# Mutations in a nanobody designed against a Microbacterium sigma factor

The target was a sigma factor from Microbacterium, possibly a single domain of it.

Target sequence: MTTLAPSPRTGEDDPWAGASALLPRVARGDQLAFAELYDLTAGGMFGLLRGMVDDPLRAEKLLEDVFLDVWTRAASFPGRHGSVASWLYGIARRAAARVEPTGSLEDGSAVA

Starting nanobody, numbered sequentially along the chain: QVQLVESGGGLVQAGGSLRLSCAASGFTDNILEMRWYRQAPGKEREWVAAITARSGKTYYADSVKGRFTISRDNAKNTVYLQMNSLKPEDTAVYYCNVLAPTSSGSLTEYWGQGTQVTVSA

Computed backbone of the complex, before any changes:
């Protein structure tokens, strides 16, 4: 199963270990590496966030906040001293802790 | 200029099918994901389906699994939503959505204008 549990109870390997090589490229602004990282991890991260909040639109907003954080802070990834899953989970937990209880949503503008 | 143009909506009887299209233009090769959302009158907007840009992984809301299929034509930057076994509760305005980084280093959702789908009993 590749659906992520960021702190596995049994000591399982990082399910996104193959994505760790992308993070130095993302840190250098490589948008293709960023798209590859998103491709590998976003589904599992959304599932995690859905478990943390009960509103799917809030979970979607949080997912975008997580990946914006990834985009801007990829250089802080600990490399061989941490797992991609643990790092992303930490970002997700911090993002969820910052959400106002009002349930506010940011809409994108309709583009004509 | 970035544009998203949906088409394919209409009126259909329950049990019928429709195929929605969304043509995306003005993007460089930086799209992360393309999605469909819907909003029924008086309800919150709801995510329906998504497809990732790199490998084409697909994801569906539970309410549409097995009935809807999202797909993409990468050569045309067009995403489709095949909707089968339609139910009156699928009645909504359907929106195309694209997630991509901007030239300013942010991450932004782009939205289409929407296309109406009406499923009559």
């Amino acid at each position: 199963m590749t659906t992520l549990a960021p702190s596995p109870r049994t000591g399982e390997d990082d399910p996104w270990a193959g994505a760790s090589a992308l993070l130095p490229r993302v840190a250098r602004g490589d948008q293709l590496a960023f798209a590859e990282l998103y491709d590998l991890t976003a589904g599992g991260m959304f599932g995690l966030l859905r478990g943390m909040v009960d509103d799917p639109l809030r979970a979607e907003k949080l997912l975008e906040d997580v990946f914006l954080d990834v985009w801007t802070r990829a250089a802080s990834f600990p490399g061989r001293h941490g797992s991609v899953a643990s790092w992303l989970y930490g970002i997700a937990r911090r993002a969820a802790a910052r959400v106002e209880p009002t349930g506010s949503l940011e809409d994108g503008s309709a583009v004509a | 200029q970035v544009q998203l143009v949906e088409s394919g909506g209409g009126l259909v009887q329950a049990g019928g099918s429709l195929r929605l299209s969304c043509a995306a233009s003005g993007f460089t090769d930086n799209i992360l994901e393309m999605r469909w959302y819907r909003q029924a009158p008086g309800k919150e907007r709801e995510w329906v389906a998504a497809i990732t840009a790199r490998s084409g992984k697909t994801y569906y809301a539970d309410s549409v699994k097995g009935r809807f299929t999202i797909s993409r034509d990468n050569a045309k930057n067009t995403v489709y939503l095949q909707m089968n076994s339609l139910k009156p509760e699928d009645t909504a305005v359907y929106y195309c959505n694209v997630l991509a980084p901007t030239s300013s280093g942010s991450l932004t959702e782009y939205w289409g204008q929407g296309t109406q789908v009406t499923v009559s009993a």

All structures and binding effects described here were predicted by computation, and none was measured.

Variant 1. The prediction for P101A, in the binder's CDR3, was that binding went sharply down. P101 had rested against target Q31, and with alanine the nanobody could not be placed reliably on the target. Proline restricts the backbone as well as offering a nonpolar surface, so its ring may have helped hold the loop in shape.

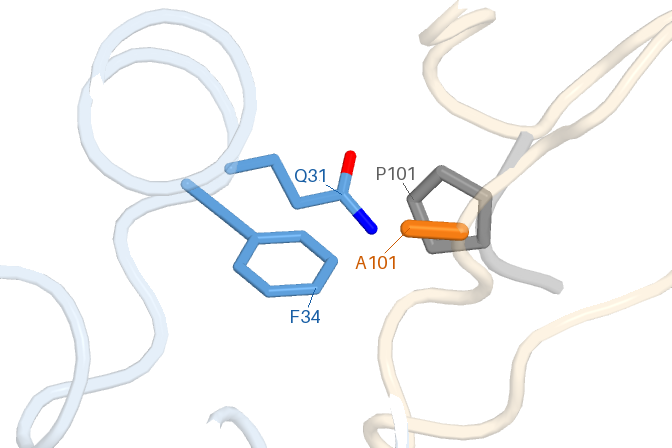
P101A near target Q31 and F34, with the old side chain in gray, the new one in orange and target residues in blue. The close-ups each come from a single predicted structure, whose polar contacts are dashed; a bond that most other predictions lack is treated as absent in the text.

Variant 2. Modelling placed D29S, in CDR1, level with the starting design. Aspartate and serine both only grazed target L32, which suggested that the charge at this peripheral position mattered little at this stage. D29 was kept.

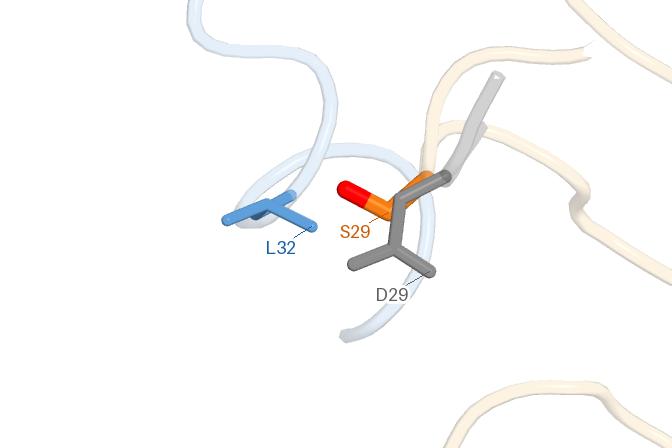
D29S beside target L32.

Variant 3. In terms of predicted binding, K57R in CDR2 was neither a gain nor a loss. K57 had donated a hydrogen bond to the backbone of target D39, whereas arginine only brushed that residue. Either the bond was worth little or a positive charge near the aspartate was enough. The starting design remained the best design so far.

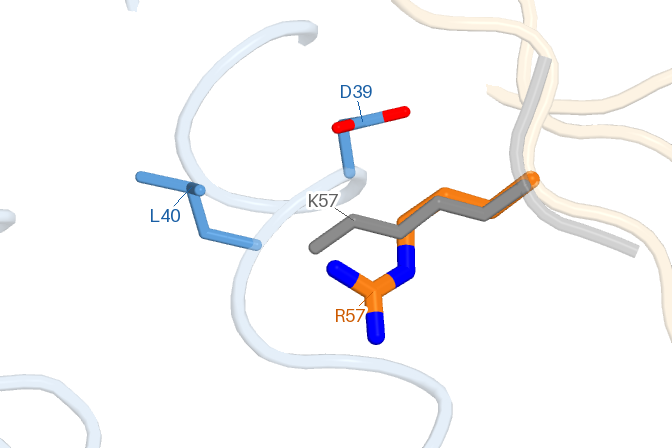
K57R with target D39 and L40.

Variant 4. With E33M in CDR1, the computed affinity fell steeply. E33 had lain against target Y38 and formed a hydrogen bond with it, while the methionine variant gave no dependable model of the complex. Methionine can cover an aromatic ring but is a poor hydrogen-bond acceptor, so the polar end of glutamate was probably the important part.

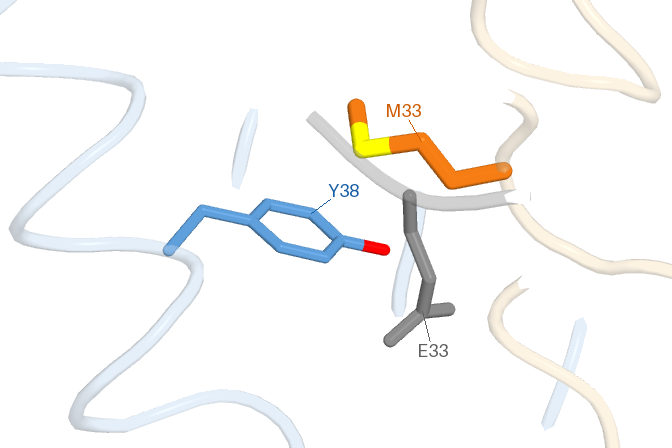
E33M next to target Y38.

Variant 5. The call for S55G, in CDR2, was that predicted binding went up. Serine had hydrogen-bonded to target D39 through both its backbone and its side chain, and glycine kept only the backbone bond. The contacts did not explain the gain, although glycine may have let the loop turn with less strain. S55G was carried forward.

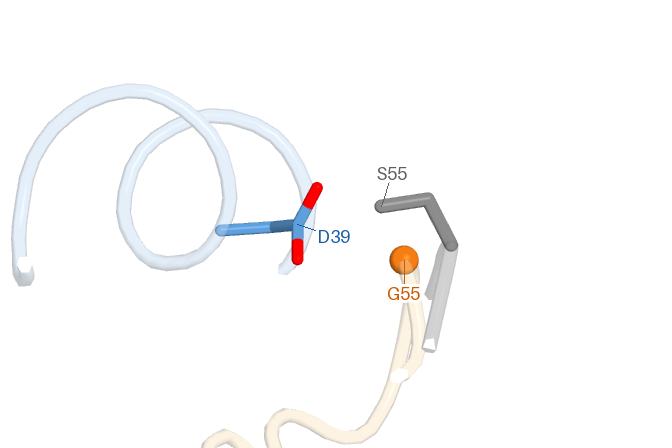
S55G beside target D39.

Variant 6. Modelling put S106G, in CDR3, above the best design so far. The position made only glancing contact with target L68 and W71 before and after, so no new interaction accounted for the result. Greater backbone freedom was again a possible reason. S106G was retained alongside S55G.

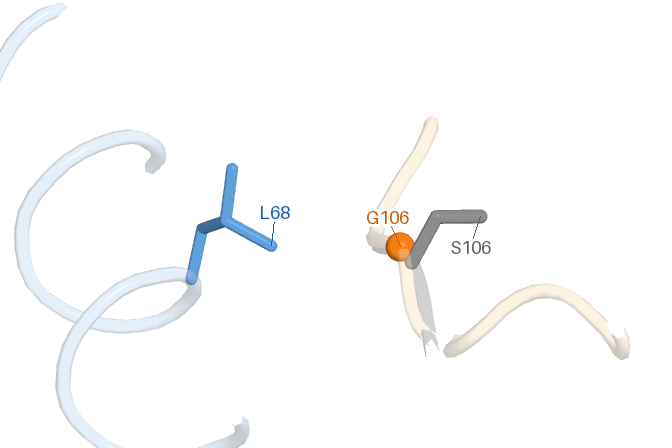
S106G near target L68.

Variant 7. For predicted binding, R54P in CDR2 was a large step backward. The arginine had stretched along target A35, E36 and D39, an acidic patch suited to its charge. With proline, no trustworthy binding arrangement emerged. Losing the long side chain and constraining the backbone could both have contributed.

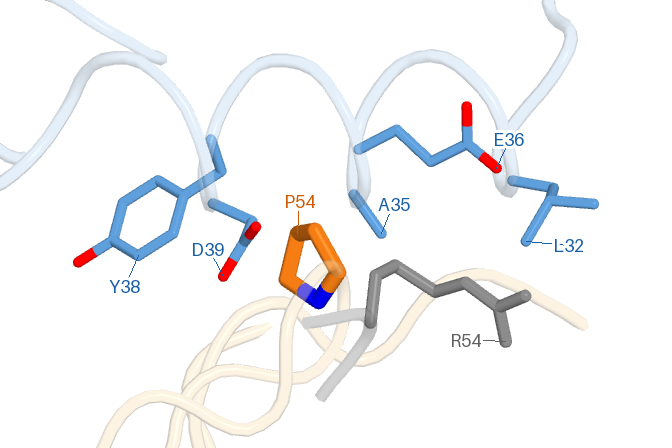
R54P laid onto the earlier design's pose, with target L32, A35, E36, Y38 and D39.

Variant 8. With E33M, now made in the design carrying S55G and S106G, the expected affinity again dropped far. Glutamate had still been bonded to and packed against target Y38, and the methionine variant again could not be positioned with confidence. The glycines had apparently not eased the dependence on E33.

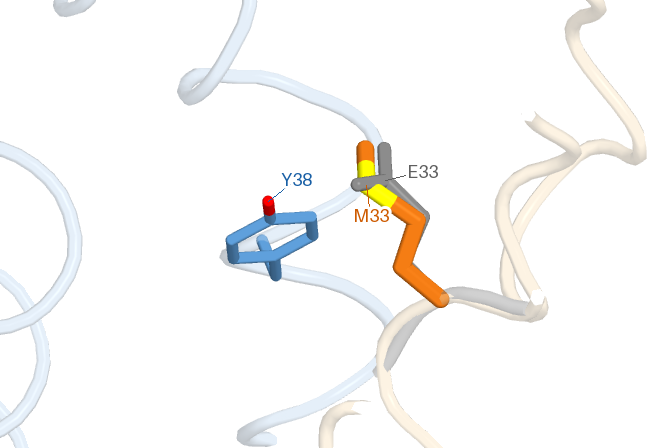
E33M laid onto the earlier design's pose, next to target Y38.

Variant 9. The prediction for D29K, in CDR1, was that binding went down. Aspartate had scarcely reached target L32, while lysine settled against target Q31. That added contact left the loss unexplained. Since serine had been tolerated earlier, the cost may have come from lysine's length or positive charge. D29 stayed.

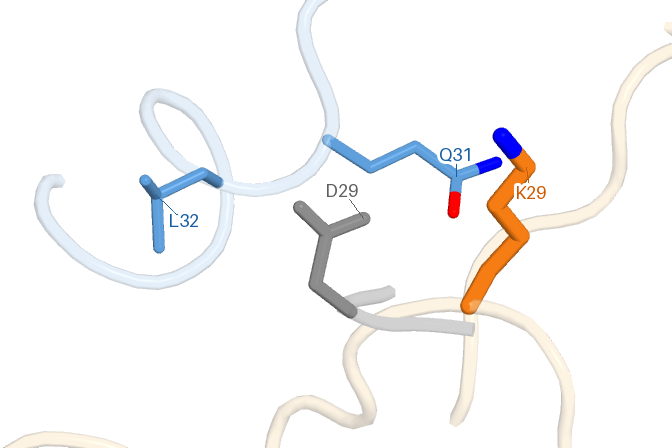
D29K with target Q31 and L32.

Variant 10. Modelling ranked N30V, in CDR1, above the best design so far. Asparagine had touched target Q31 and bonded to it through its side chain. Valine bonded to Q31 through its backbone instead and packed against both Q31 and target L32, a good partner for a small hydrophobic group. Binder D29 gained packing and a hydrogen bond with Q31, and the backbone of binder T102 bonded to target W71, although binder T52 lost its packing against target D39. The benefit may therefore have come partly from a wider resettling of the loops. N30V was carried forward.

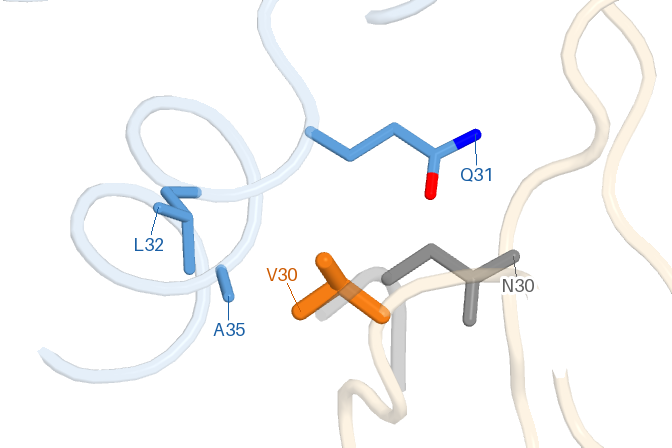
N30V among target Q31, L32 and A35.

Variant 11. In computed binding, L99Y in CDR3 was a step back from the best design so far. Tyrosine kept leucine's contacts with target Y38 and E64 and added a hydrogen bond to the E64 backbone. Around target W71, binder G105 gained a backbone bond and binder L107 gained packing, but the bond from binder T102 disappeared. This rearrangement, or the cost of burying a hydroxyl, may have outweighed the additions.

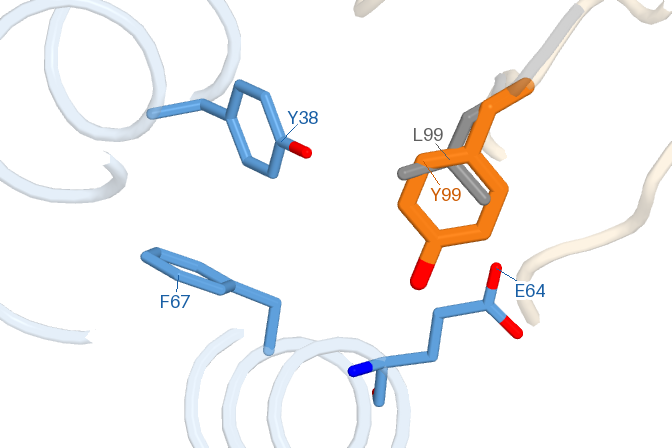
L99Y with target Y38, E64 and F67.

Variant 12. With G106V in CDR3, the modelled affinity fell sharply. By this stage the G106 backbone was hydrogen-bonded to target W71. Valine lost that bond and merely skimmed target L68. Binder W47, T52 and P101 also lost their packing against target E60, Y38 and W71 respectively, while binder V30 gained contact with target A35. A branched side chain probably could not fit the turn that glycine allowed.

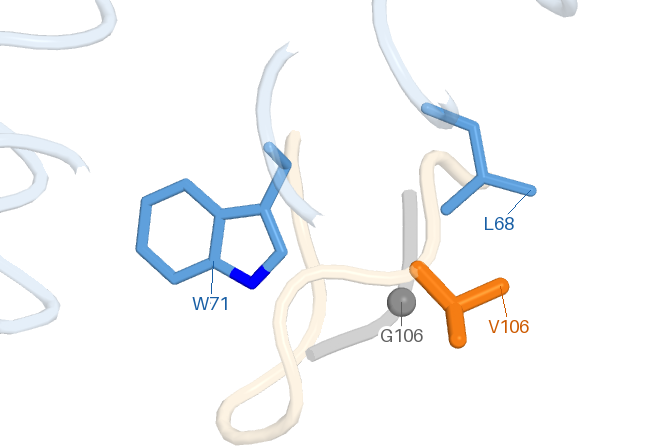
G106V near target L68 and W71.

Variant 13. The call for L99W, in CDR3, was that predicted binding stayed flat. Like leucine, tryptophan lay against target Y38 and E64. Binder G105 and L107 gained contacts with target W71, but L107 lost target F67 and binder E109 lost its packing against E64. The changes appeared to cancel, suggesting that size alone had not been tyrosine's problem. L99 was kept.

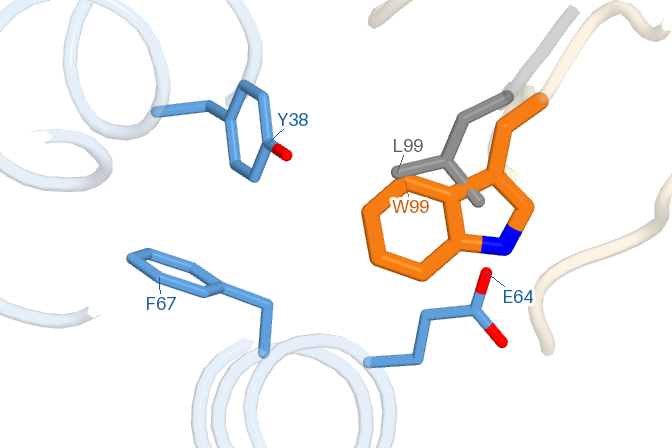
L99W with target Y38, E64 and F67.

Variant 14. Modelling placed L32W, in the binder's CDR1, far below the best design so far. The leucine had nestled against F34, A35 and Y38 on a target helix, and the tryptophan variant yielded no reliable complex. The indole ring was probably too large for this hydrophobic site.

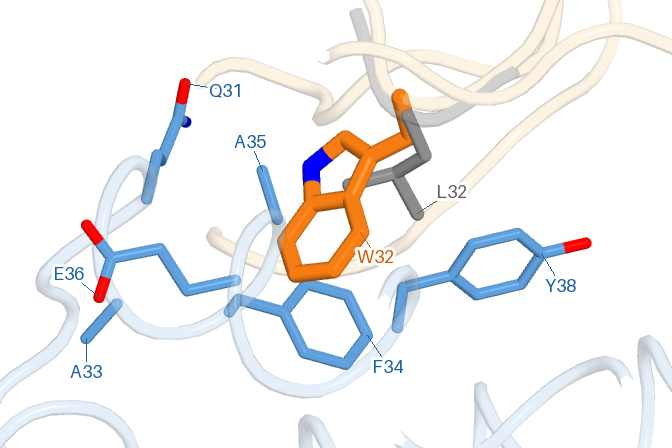
Binder L32W laid onto the earlier design's pose, with target residues including F34, A35 and Y38.

Variant 15. In terms of expected binding, P101T in CDR3 was a major setback. Proline had by now been touching target Q31, F34 and W71, of which threonine kept only F34. Binder D29 and V30 lost their hydrogen bonds to Q31, although binder T102 gained one, and binder E44 came near the like-charged target D55. Together with P101A, this suggested that proline helped set how both CDR3 and CDR1 met the target.

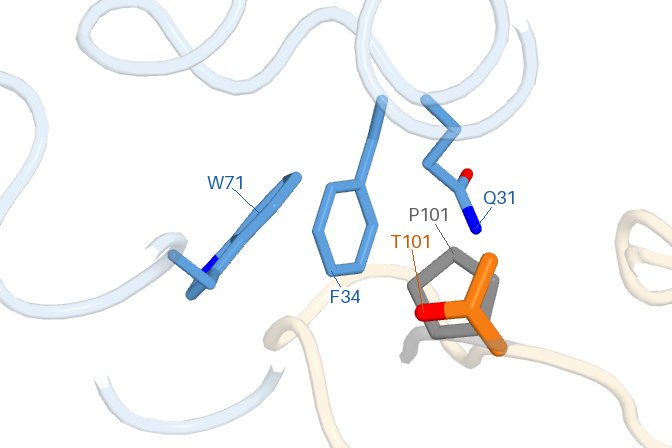
P101T among target Q31, F34 and W71.

Variant 16. With T102Y in CDR3, the predicted affinity fell. The threonine backbone had been hydrogen-bonded to target W71, whereas tyrosine found no lasting contact with the target. Because the lost bond belonged to the main chain, the larger residue probably acted by shifting the loop. T102 was kept.

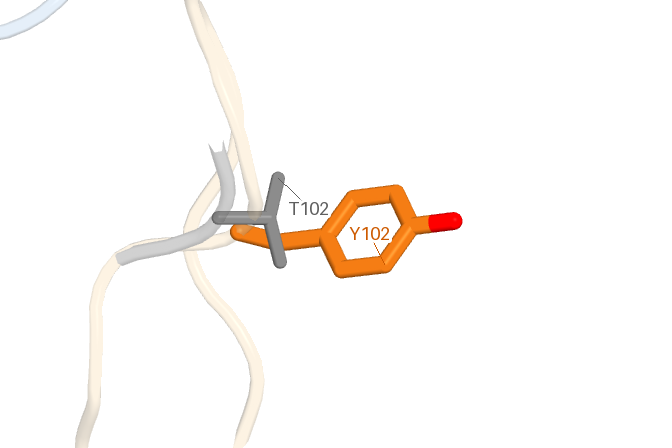
T102Y with the old binder laid onto the new pose and no target residue close enough to be drawn.

Variant 17. The prediction for D29A, in CDR1, was that binding went far down. Since N30V, the aspartate had been packed against target Q31 and hydrogen-bonded to it. Alanine hardly reached Q31, and the bond between binder T102 and target W71 was also lost. The contrast with D29S suggested that D29 had become important once its neighbour changed, though serine was not retested in this background.

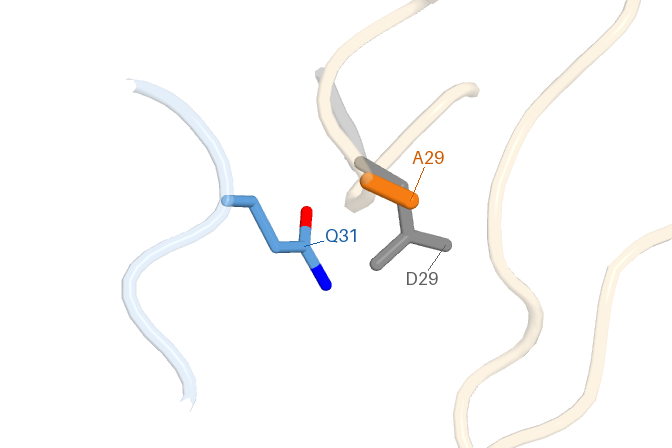
D29A beside target Q31.

Variant 18. Modelling put G105R, in CDR3, above the best design so far. Glycine had made only faint contact with target L68, W71 and T72. Arginine lay against W71 and T72 and hydrogen-bonded to the backbone of target V26, A27 and W71. Its length and its guanidinium group, a good donor to backbone carbonyls, probably let it bridge these helical segments. G105R was retained.

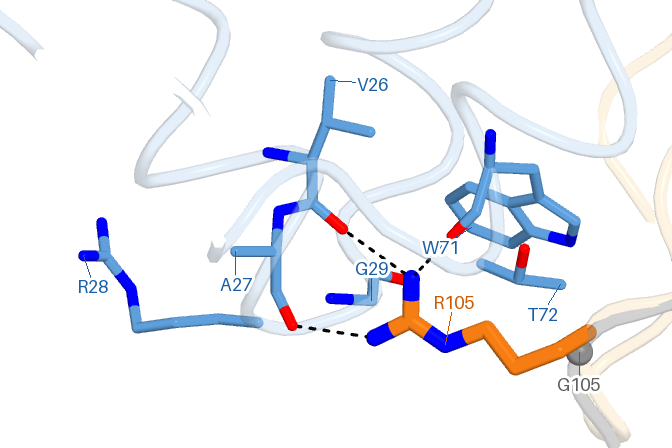
G105R with target V26, A27, R28, G29, W71 and T72.

The best design overall was variant 18, which combined N30V, S55G, G105R and S106G. It was predicted to bind far better than the starting nanobody, and its interface was modelled with confidence.

Final sequence: QVQLVESGGGLVQAGGSLRLSCAASGFTDVILEMRWYRQAPGKEREWVAAITARGGKTYYADSVKGRFTISRDNAKNTVYLQMNSLKPEDTAVYYCNVLAPTSSRGLTEYWGQGTQVTVSA

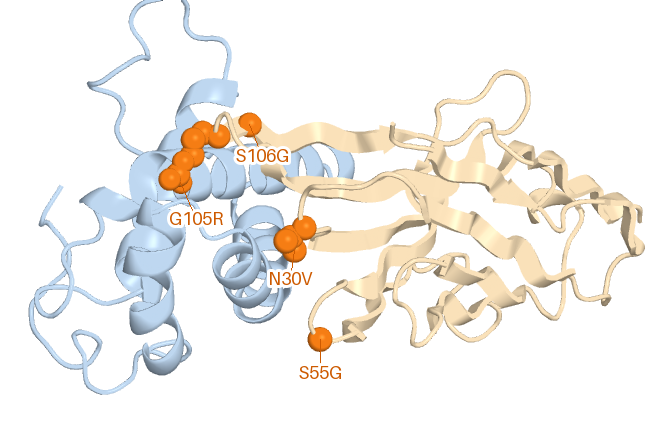
The final complex, with the target in pale blue, the binder in pale orange and the side chains that differ from the start as orange spheres.

Along the target helix running through Q31 to D39, the predictions favored closely fitted CDR1 side chains. These were leucine at binder position 32 against target F34, A35 and Y38, glutamate at 33 to bond with Y38, and a small hydrophobic valine at 30 against target Q31 and L32. With that valine present, they favored aspartate at 29 as a partner for Q31. In CDR2, they favored arginine at 54 over the acidic target E36 and D39, and glycine at 55, whose backbone bonded to D39. Position 57 accepted lysine or arginine.

Around target W71, the predictions favored a CDR3 with proline at 101, threonine over tyrosine at 102, glycine at 106, and arginine at 105 to reach the target backbone. Leucine and tryptophan did about equally well at 99. Binder R35, Y37 and L107 met target E64, E60 and the F67/L68 patch respectively, but were never mutated, so their preferences remained untested.

The predictions weighed most heavily against replacing binder P101, trading E33 for methionine or D29 for alanine, and introducing tryptophan at 32, proline at 54 or valine at 106. Lysine at 29 and tyrosine at 99 were also disfavored despite adding contacts, so new interactions seemed to help only where the surrounding loops could accommodate them.